# Design review: a minibinder against an archaeal HEPN domain protein

The target was a HEPN domain protein from Archaea, although the sequence used may represent just one domain of it. The binding site lay on a mostly helical surface with a mix of nonpolar, polar and charged side chains.

Target sequence: MGTFKEHLDLANERFDSAERLFGEGLEHTAAHLFVNAVVNYHNAACLKFLGRLPGHKQHSDVSYFKEIAKFIGEEYPPYKAAYEFLMSHKSQVDYDVGLSLSSAEQIRRRARKVREIIEPLL

Starting binder, 81 residues: SKYDDIFEVLENAKNNLSKAKSKALRIAIMKFSVEDMAFLFEELGFSKKEQKRVLKKAAKLFKKYGIDKKLVEKEFKKVLQ

A model of the two together, with the target as the first chain:
């Protein structure tokens, strides 16, 4: 269990590494790091604003997204849309060999959106 | 083909739209998809005629989920200017 700062630091490390790897043509590895960085950004926000991590059943959008929505404010719809897209690709980026370059770019763009929305709040 | 990447964007949008419970969320998904397609238009060299055909196909998809065609066209114009 880490502090929100520890999650934020890991998120930034993973995100910056993902951007470097993407630029080097290692798009699938970058996509893996982008998805995991986003989990860390989300966990950091939950720890800071709610004092707890999401439950292990992260598929329950109603329970933990609604709790954090008021802290995110008007950017909540794009945040939720980006996060859910990224989580829907988590298994593929972690275990599959079939990630297209188009999907990797979509993942990168949504990971950037998540960071853009969350990091200033932390 | 270059259209395969566009079809993938539209298929991903369709999957996310089918799970979206609010209009605000559906609009956010549409905006991401427009941005994704605009990037591909430039990266893969889509002509204006080809872009118009993709816009028509995208608008049909988004209308199925309650998003007005004029809003889709406005978003494309904003991103492609």
């Amino acid at each position: 269990m880490g502090t929100f700062k520890e999650h934020l630091d890991l998120a930034n490390e993973r995100f910056d590494s993902a951007e470097r790897l993407f630029g080097e043509g290692l798009e699938h590895t970058a996509a893996h790091l982008f998805v995991n960085a986003v989990v860390n950004y989300h966990n950091a926000a939950c720890l800071k604003f709610l004092g707890r991590l999401p439950g292990h059943k992260q598929h329950s959008d109603v329970s933990y997204f609604k709790e954090i929505a008021k802290f995110i404010g008007e950017e909540y719809p794009p945040y939720k849309a980006a996060y859910e897209f990224l989580m829907s690709h988590k298994s593929q980026v972690d275990y599959d060999v079939g990630l297209s370059l188009s999907s990797a770019e979509q993942i990168r763009r949504r990971a950037r959106k998540v960071r853009e929305i969350i990091e200033p709040l932390l | 083909s270059k259209y395969d990447d566009i079809f993938e964007v539209l298929e991903n949008a369709k999957n996310n739209l089918s799970k979206a419970k609010s209009k605000a969320l559906r609009i956010a998904i549409m905006k991401f998809s427009v941005e994704d397609m605009a990037f591909l238009f430039e990266e893969l060299g889509f002509s204006k005629k080809e872009q118009k055909r993709v816009l028509k196909k995208a608008a049909k998809l988004f209308k199925k989920y309650g998003i007005d065609k004029k809003l889709v066209e406005k978003e494309f114009k904003k991103v492609l200017q």

All structures and outcomes here were computed, and none was confirmed by experiment.

On the binder's first helix, D5 rested against target S102, E8 hydrogen-bonded to target S100 and S103, and N12 met target F85 and Q106. Along its second helix, A24, L25, A28 and F32 covered the target's stretch from P77 to A82, with F32 also reaching target R110 and K113. Farther on, binder D36 engaged target Q106 and R110, and binder F39 lay against target E105. Each design was made from and compared with the working design, meaning the best one up to that point.

## The middle and far end of the second helix

Design 1 carried F32D, replacing a ring that lay against the target's P78, A81, A82, R110 and K113. Predicted affinity was essentially unchanged, and the starting binder remained the working design. The aspartate gave up the proline and alanine contacts but formed salt bridges with target R110 and K113, while binder E35 paired with K113 and binder F39 reached target R109. These gains may have offset the lost nonpolar packing.

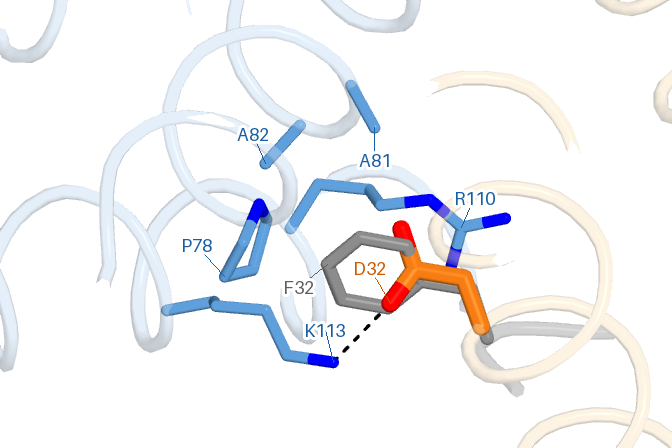
F32D, with the old side chain in gray, the new one in orange, and target P78, A81, A82, R110 and K113 in blue. Dashes in these pictures mark polar contacts in a single prediction; only those that persist from model to model count as bonds in the text.

In design 2, E43R reversed the charge of a residue that had no consistent contact with the target. Predicted affinity rose, and this became the working design. The arginine only grazed target L101, too little to explain the gain. One possibility is that a positive charge suited the neighborhood of target E105 better than a negative one.

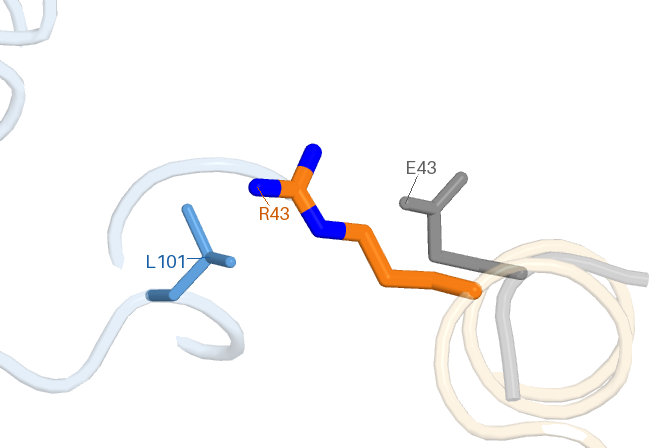
E43R beside target L101.

## The first helix at target F85 and Q106

Design 3 introduced N12Y where the asparagine had rested on target F85 and hydrogen-bonded to target Q106. The edit was expected to reduce affinity greatly and was dropped. The binder could no longer be placed reliably on the target. Tyrosine may have been too large for the space, and it lacks the amide that made the hydrogen bond.

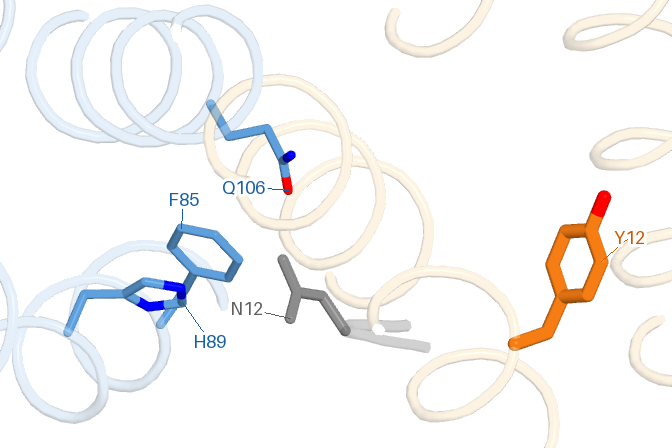
N12Y overlaid on the earlier design's pose, with target F85, H89 and Q106.

## The second helix along the target's basic residues

Design 4, E35G, removed a side chain that only brushed target R109. Predicted affinity fell sharply, so E35 stayed. No dependable binding arrangement emerged, and the faint original contact hardly accounts for that. Glycine may have destabilized the helix while also removing an acid near a positive patch of the target.

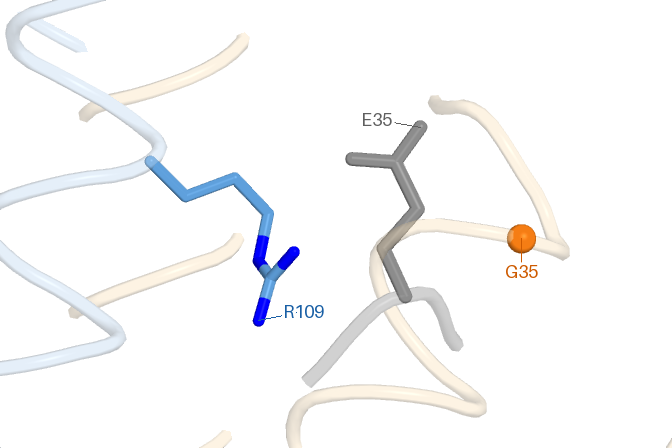
E35G superimposed on the earlier design's pose, next to target R109.

With L25D, design 5 put an acid in place of a leucine that lay against target K80 and A81. This was expected to enhance affinity, and the edit joined E43R in the working design. D25 formed a salt bridge with K80, suggesting that the lysine's charge offered more than its hydrocarbon stem had. Elsewhere, binder F32 gained contact with target R109 and binder R43 paired with target E105, which may also have contributed.

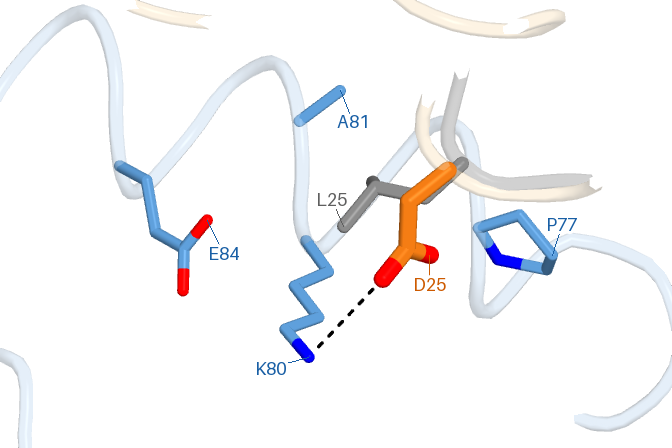
L25D with target P77, K80, A81 and E84.

Design 6 applied F32D to the updated binder, whose ring touched target R109 as well as P78, A81, A82, R110 and K113. Predicted affinity fell steeply, and F32 was retained. The aspartate again paired with R110 and K113, while binder E35 shifted from R109 to K113 and binder F39 met R109. These contacts closely resembled those of design 1 and do not explain the different result. The cost of losing the ring apparently depended on the rest of the binder.

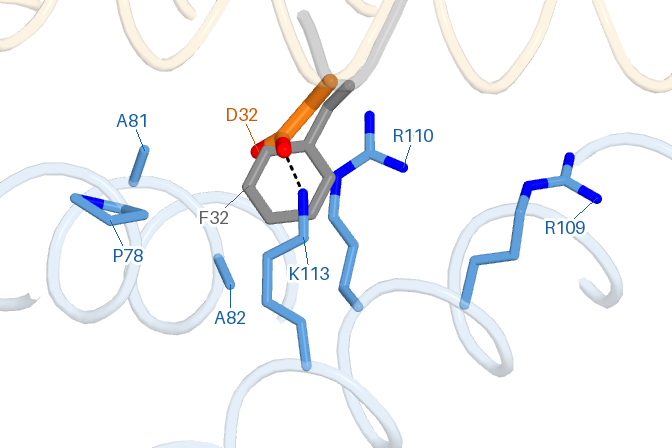
F32D among target P78, A81, A82, R109, R110 and K113.

The edit in design 7 was D36L, at an aspartate that contacted target Q106 and formed salt bridges with target R109 and R110. A large fall in predicted affinity ruled it out. The modelled complex was too uncertain to read contacts from, but leucine probably left the arginines without a nearby countercharge.

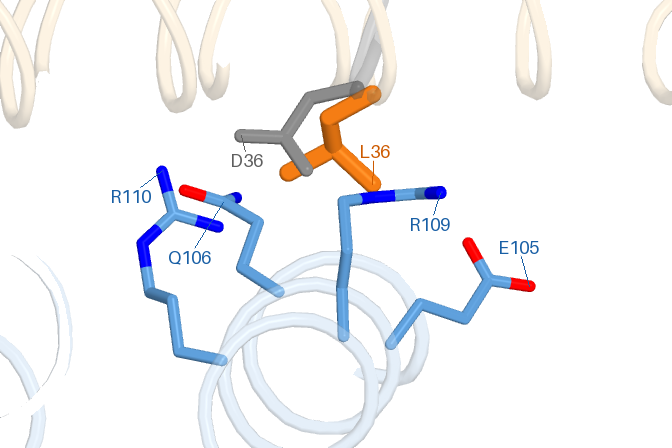
D36L laid onto the earlier design's pose, with target E105, Q106, R109 and R110.

Design 8 used F32L, a smaller hydrophobic residue where the ring had spanned target P78, A81, A82, R109, R110 and K113. Predicted affinity fell, and the edit was not kept. Leucine held on to A81, A82, R110 and K113 but missed P78 and R109. Binder A24, A28 and E35 also lost their respective contacts with target P77, P78 and R109. New contacts from the first helix to target S88, S102 and S103 seemingly could not make up for a less well seated second helix.

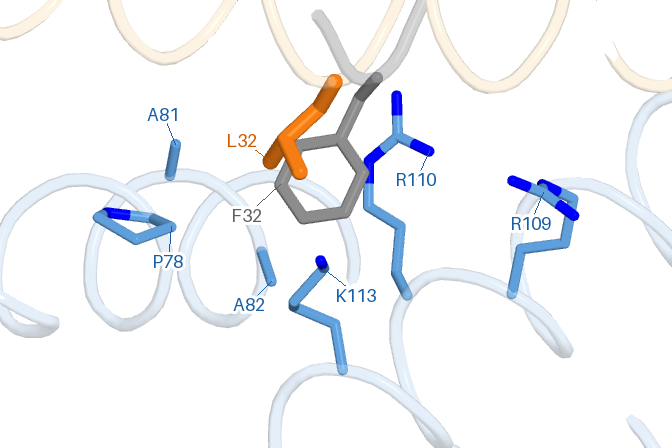
F32L with target P78, A81, A82, R109, R110 and K113.

In design 9, E35L replaced a glutamate that by then rested against target R109. It was expected to reduce affinity substantially and was set aside. Leucine still lay against R109 and added a backbone hydrogen bond to it, although binder R43 lost its salt bridge with target E105. Touching the arginine thus appeared insufficient, which pointed to a role for the glutamate's charge.

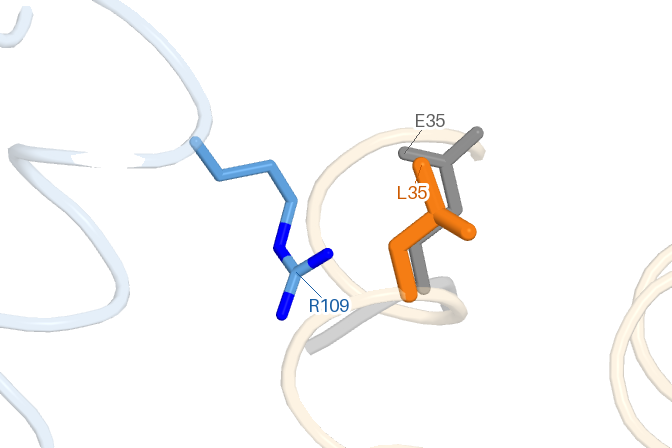
E35L beside target R109.

Design 10 returned to E35G, this time with the glutamate leaning on target R109. Predicted affinity again fell far below that of the working design, and the binder's placement was unresolved. Since helix-friendly leucine had also fared poorly, the missing acid seemed a likelier common cause than backbone flexibility alone.

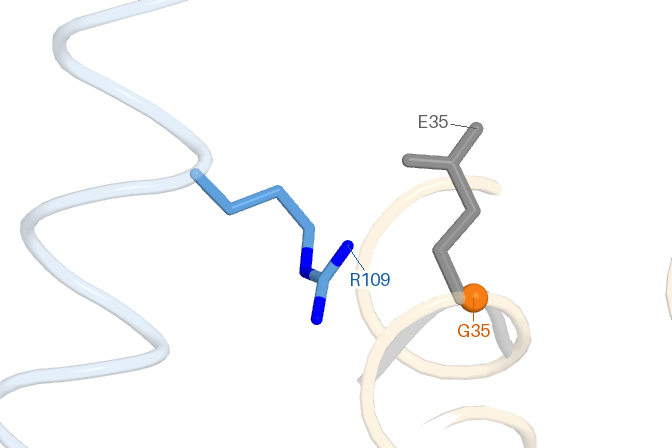
E35G overlaid on the earlier design's pose, with target R109.

## The first helix at target S102

Design 11 made the edit D5F at an aspartate lying against target S102. The result was a steep fall in predicted affinity, and the edit was discarded. Phenylalanine still touched S102, but binder F32 lost target R109 and binder R43 lost its salt bridge with target E105. A bulky ring at this polar spot may have shifted the binder enough to disturb the other helix.

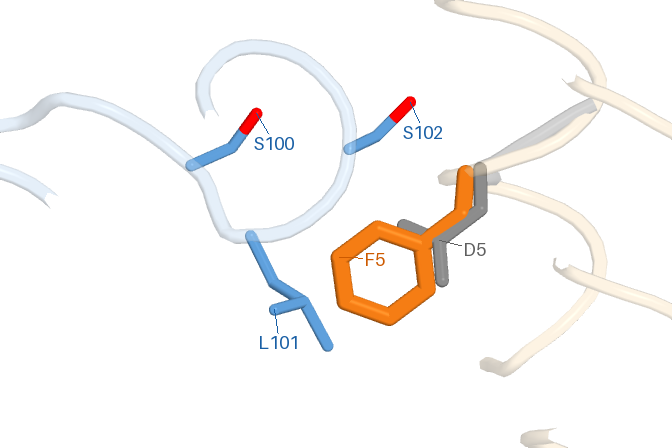
D5F with target S100, L101 and S102.

## The target's proline and alanine patch

In design 12, F32V placed a short, branched side chain where the ring had met target P78, A81, A82, R109, R110 and K113. Valine was expected to reduce affinity severely, so the working design stood. No trustworthy pose was found. Valine probably could not reach across the patch, and its branching near the backbone also suits helices poorly.

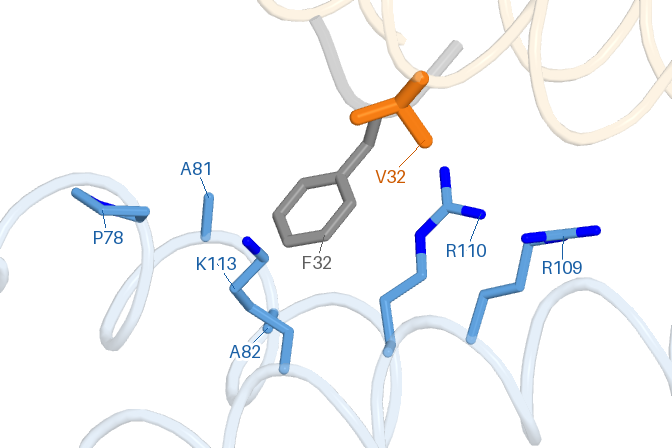
F32V on the earlier design's pose, with target P78, A81, A82, R109, R110 and K113.

Design 13, A28S, added a hydroxyl to an alanine nestled against target P77 and P78. Predicted affinity fell, and alanine was kept. Serine made only glancing contact with P77, P78 and target A81. This nonpolar surface likely offered the hydroxyl little in exchange for the water it had to shed.

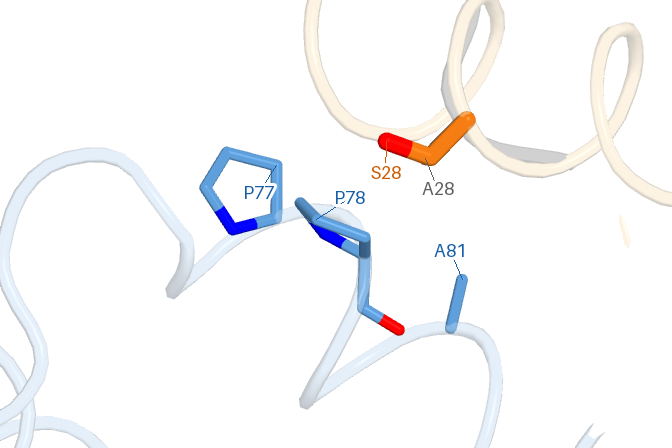
A28S facing target P77, P78 and A81.

## The edges of the interface

Design 14 combined D5N+N16S+M37F+F39D. Beforehand, binder D5 had rested on target S102, N16 had skimmed target F85 and S88, M37 had lacked any lasting target contact, and F39 had lain against target E105. Predicted affinity rose, and all four edits entered the working design.

N5 kept the S102 contact, S16 lightly touched F85, and F37 made no steady contact either. Binder E8 gained a hydrogen bond to target S102. D39 sat close to the like charge of target E105, normally an unfavorable arrangement, though nearby target R109 may have eased it. The contacts did not clearly explain the gain, and no single edit could be credited.

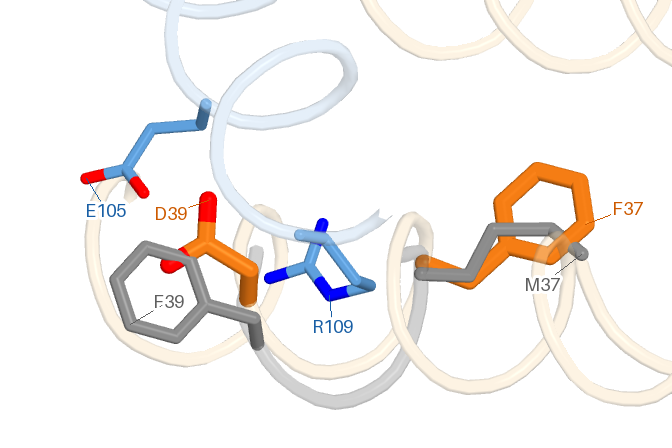
F39D+M37F with target E105 and R109.

## The second helix from target P77 to K113

Design 15 brought F32D into this new background, where the ring still contacted target P78, A81, A82, R109, R110 and K113. The edit was expected to reduce affinity and was not carried forward. D32 paired only with K113. Binder E35 moved its salt bridge from R109 to K113, and binder D39 took up R109. The rearranged charges presumably recovered only part of what the ring had supplied.

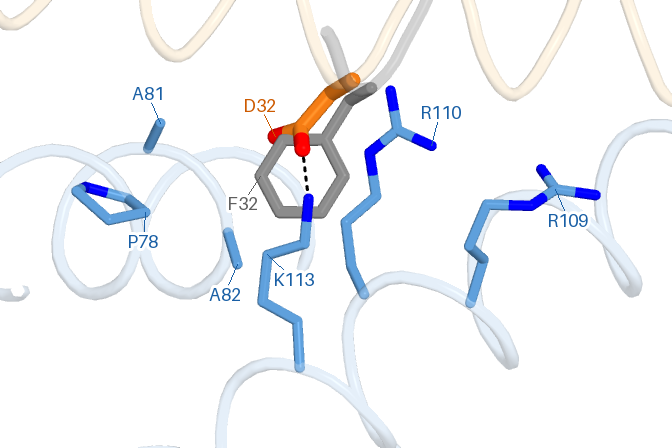
F32D shown against target P78, A81, A82, R109, R110 and K113.

In design 16, A24L enlarged a residue that sat against target P77. Predicted affinity held about level, and the working design kept alanine. Leucine touched the same proline and nothing new, so its extra bulk probably found no further surface to cover.

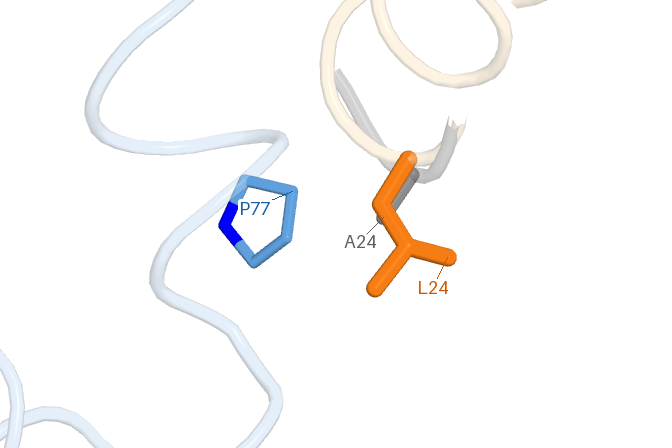
A24L beside target P77.

Design 17 reversed a charge with E35R, at a glutamate that now both lay against target R109 and formed a salt bridge with it. Predicted affinity fell heavily, and E35 remained. The binder had no well-defined position on the target. Repulsion from R109 was a plausible cause, consistent with the large losses for glycine and leucine, which also removed the acid.

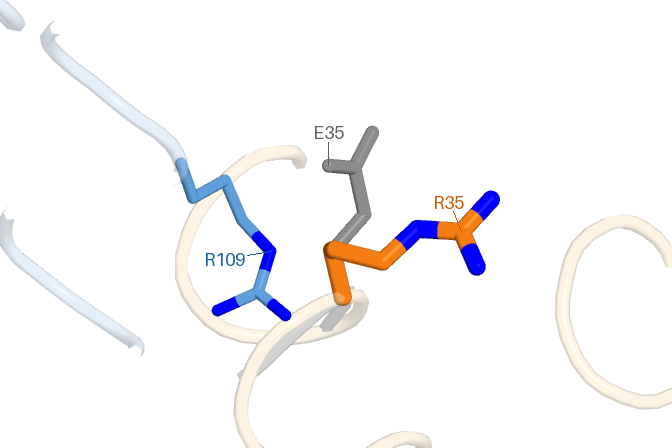
E35R superimposed on the earlier design's pose, with target R109.

Design 18 carried F32E, putting a longer acid in place of the ring between target P78, A81 and A82 and target R109, R110 and K113. It was expected to reduce affinity by a wide margin and was dropped. Glutamate formed salt bridges with R109 and K113 and a backbone hydrogen bond to R109, but left the nonpolar patch. Binder A24 and A28 lost target P77 and P78, respectively, and binder E8 lost its hydrogen bond to target S102. Charge pairing here seemed a poor substitute for covering that patch.

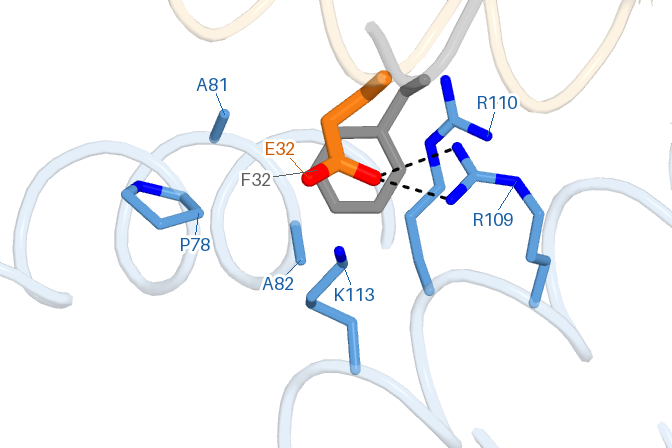
F32E among target P78, A81, A82, R109, R110 and K113.

Design 19 repeated F32L, with the ring again starting against target P78, A81, A82, R109, R110 and K113. Predicted affinity fell, leaving the working design as it was. Leucine once more missed P78 and R109, and binder E35 stopped resting on R109, although binder D39 gained a salt bridge there. The similar result in two backgrounds suggested that the ring's reach mattered as well as its hydrophobicity.

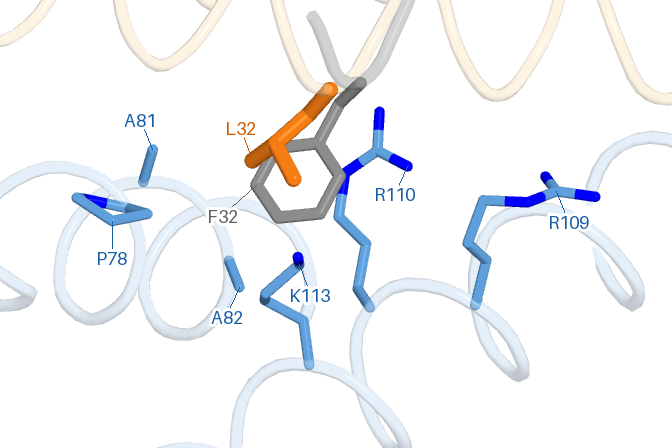
F32L shown against target P78, A81, A82, R109, R110 and K113.

## The whole interface

The best binder overall was design 14, carrying D5N+N16S+L25D+M37F+F39D+E43R. Its predicted affinity was far above that of the starting binder, and its interface was modelled with confidence.

Final sequence: SKYDNIFEVLENAKNSLSKAKSKADRIAIMKFSVEDFADLFERLGFSKKEQKRVLKKAAKLFKKYGIDKKLVEKEFKKVLQ

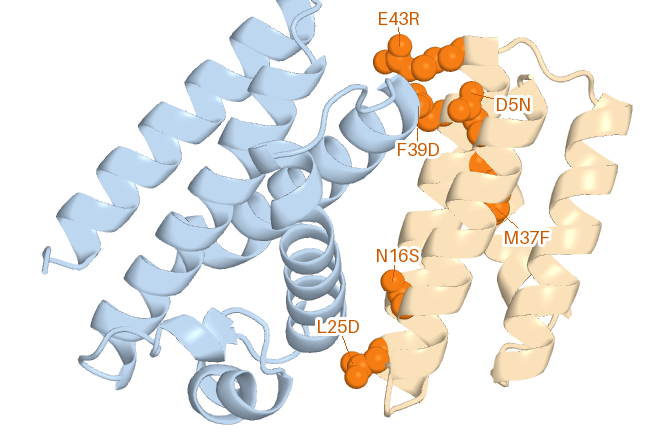
The final complex, with the target in pale blue, the binder in pale orange, and side chains that differ from the start as orange spheres.

The predictions favored a binder with a nonpolar center flanked by complementary charges. At the center, binder F32 linked the target's P78, A81 and A82 to its R109, R110 and K113, and no replacement tried improved on it. Beside the target's prolines, binder position 28 preferred alanine to serine, while position 24 accepted alanine or leucine.

Around that center, the predictions favored acids on the binder at position 25 for target K80, at 35 for target R109, and at 36 for target R109 and R110, along with arginine at 43 near target E105. On the first helix, they favored modest polar side chains at positions 5 and 12. Binder E8 hydrogen-bonded to the target's serines but was never edited, and N5, S16, F37 and D39 were supported only as a group.

The changes to avoid, on these predictions, were bulky aromatics at binder positions 5 and 12, a hydroxyl at 28, loss of the acid at 35 or 36, and smaller or acidic residues at 32. Trading that central ring for salt bridges broke even only in the starting binder and lowered predicted affinity in every later background tested.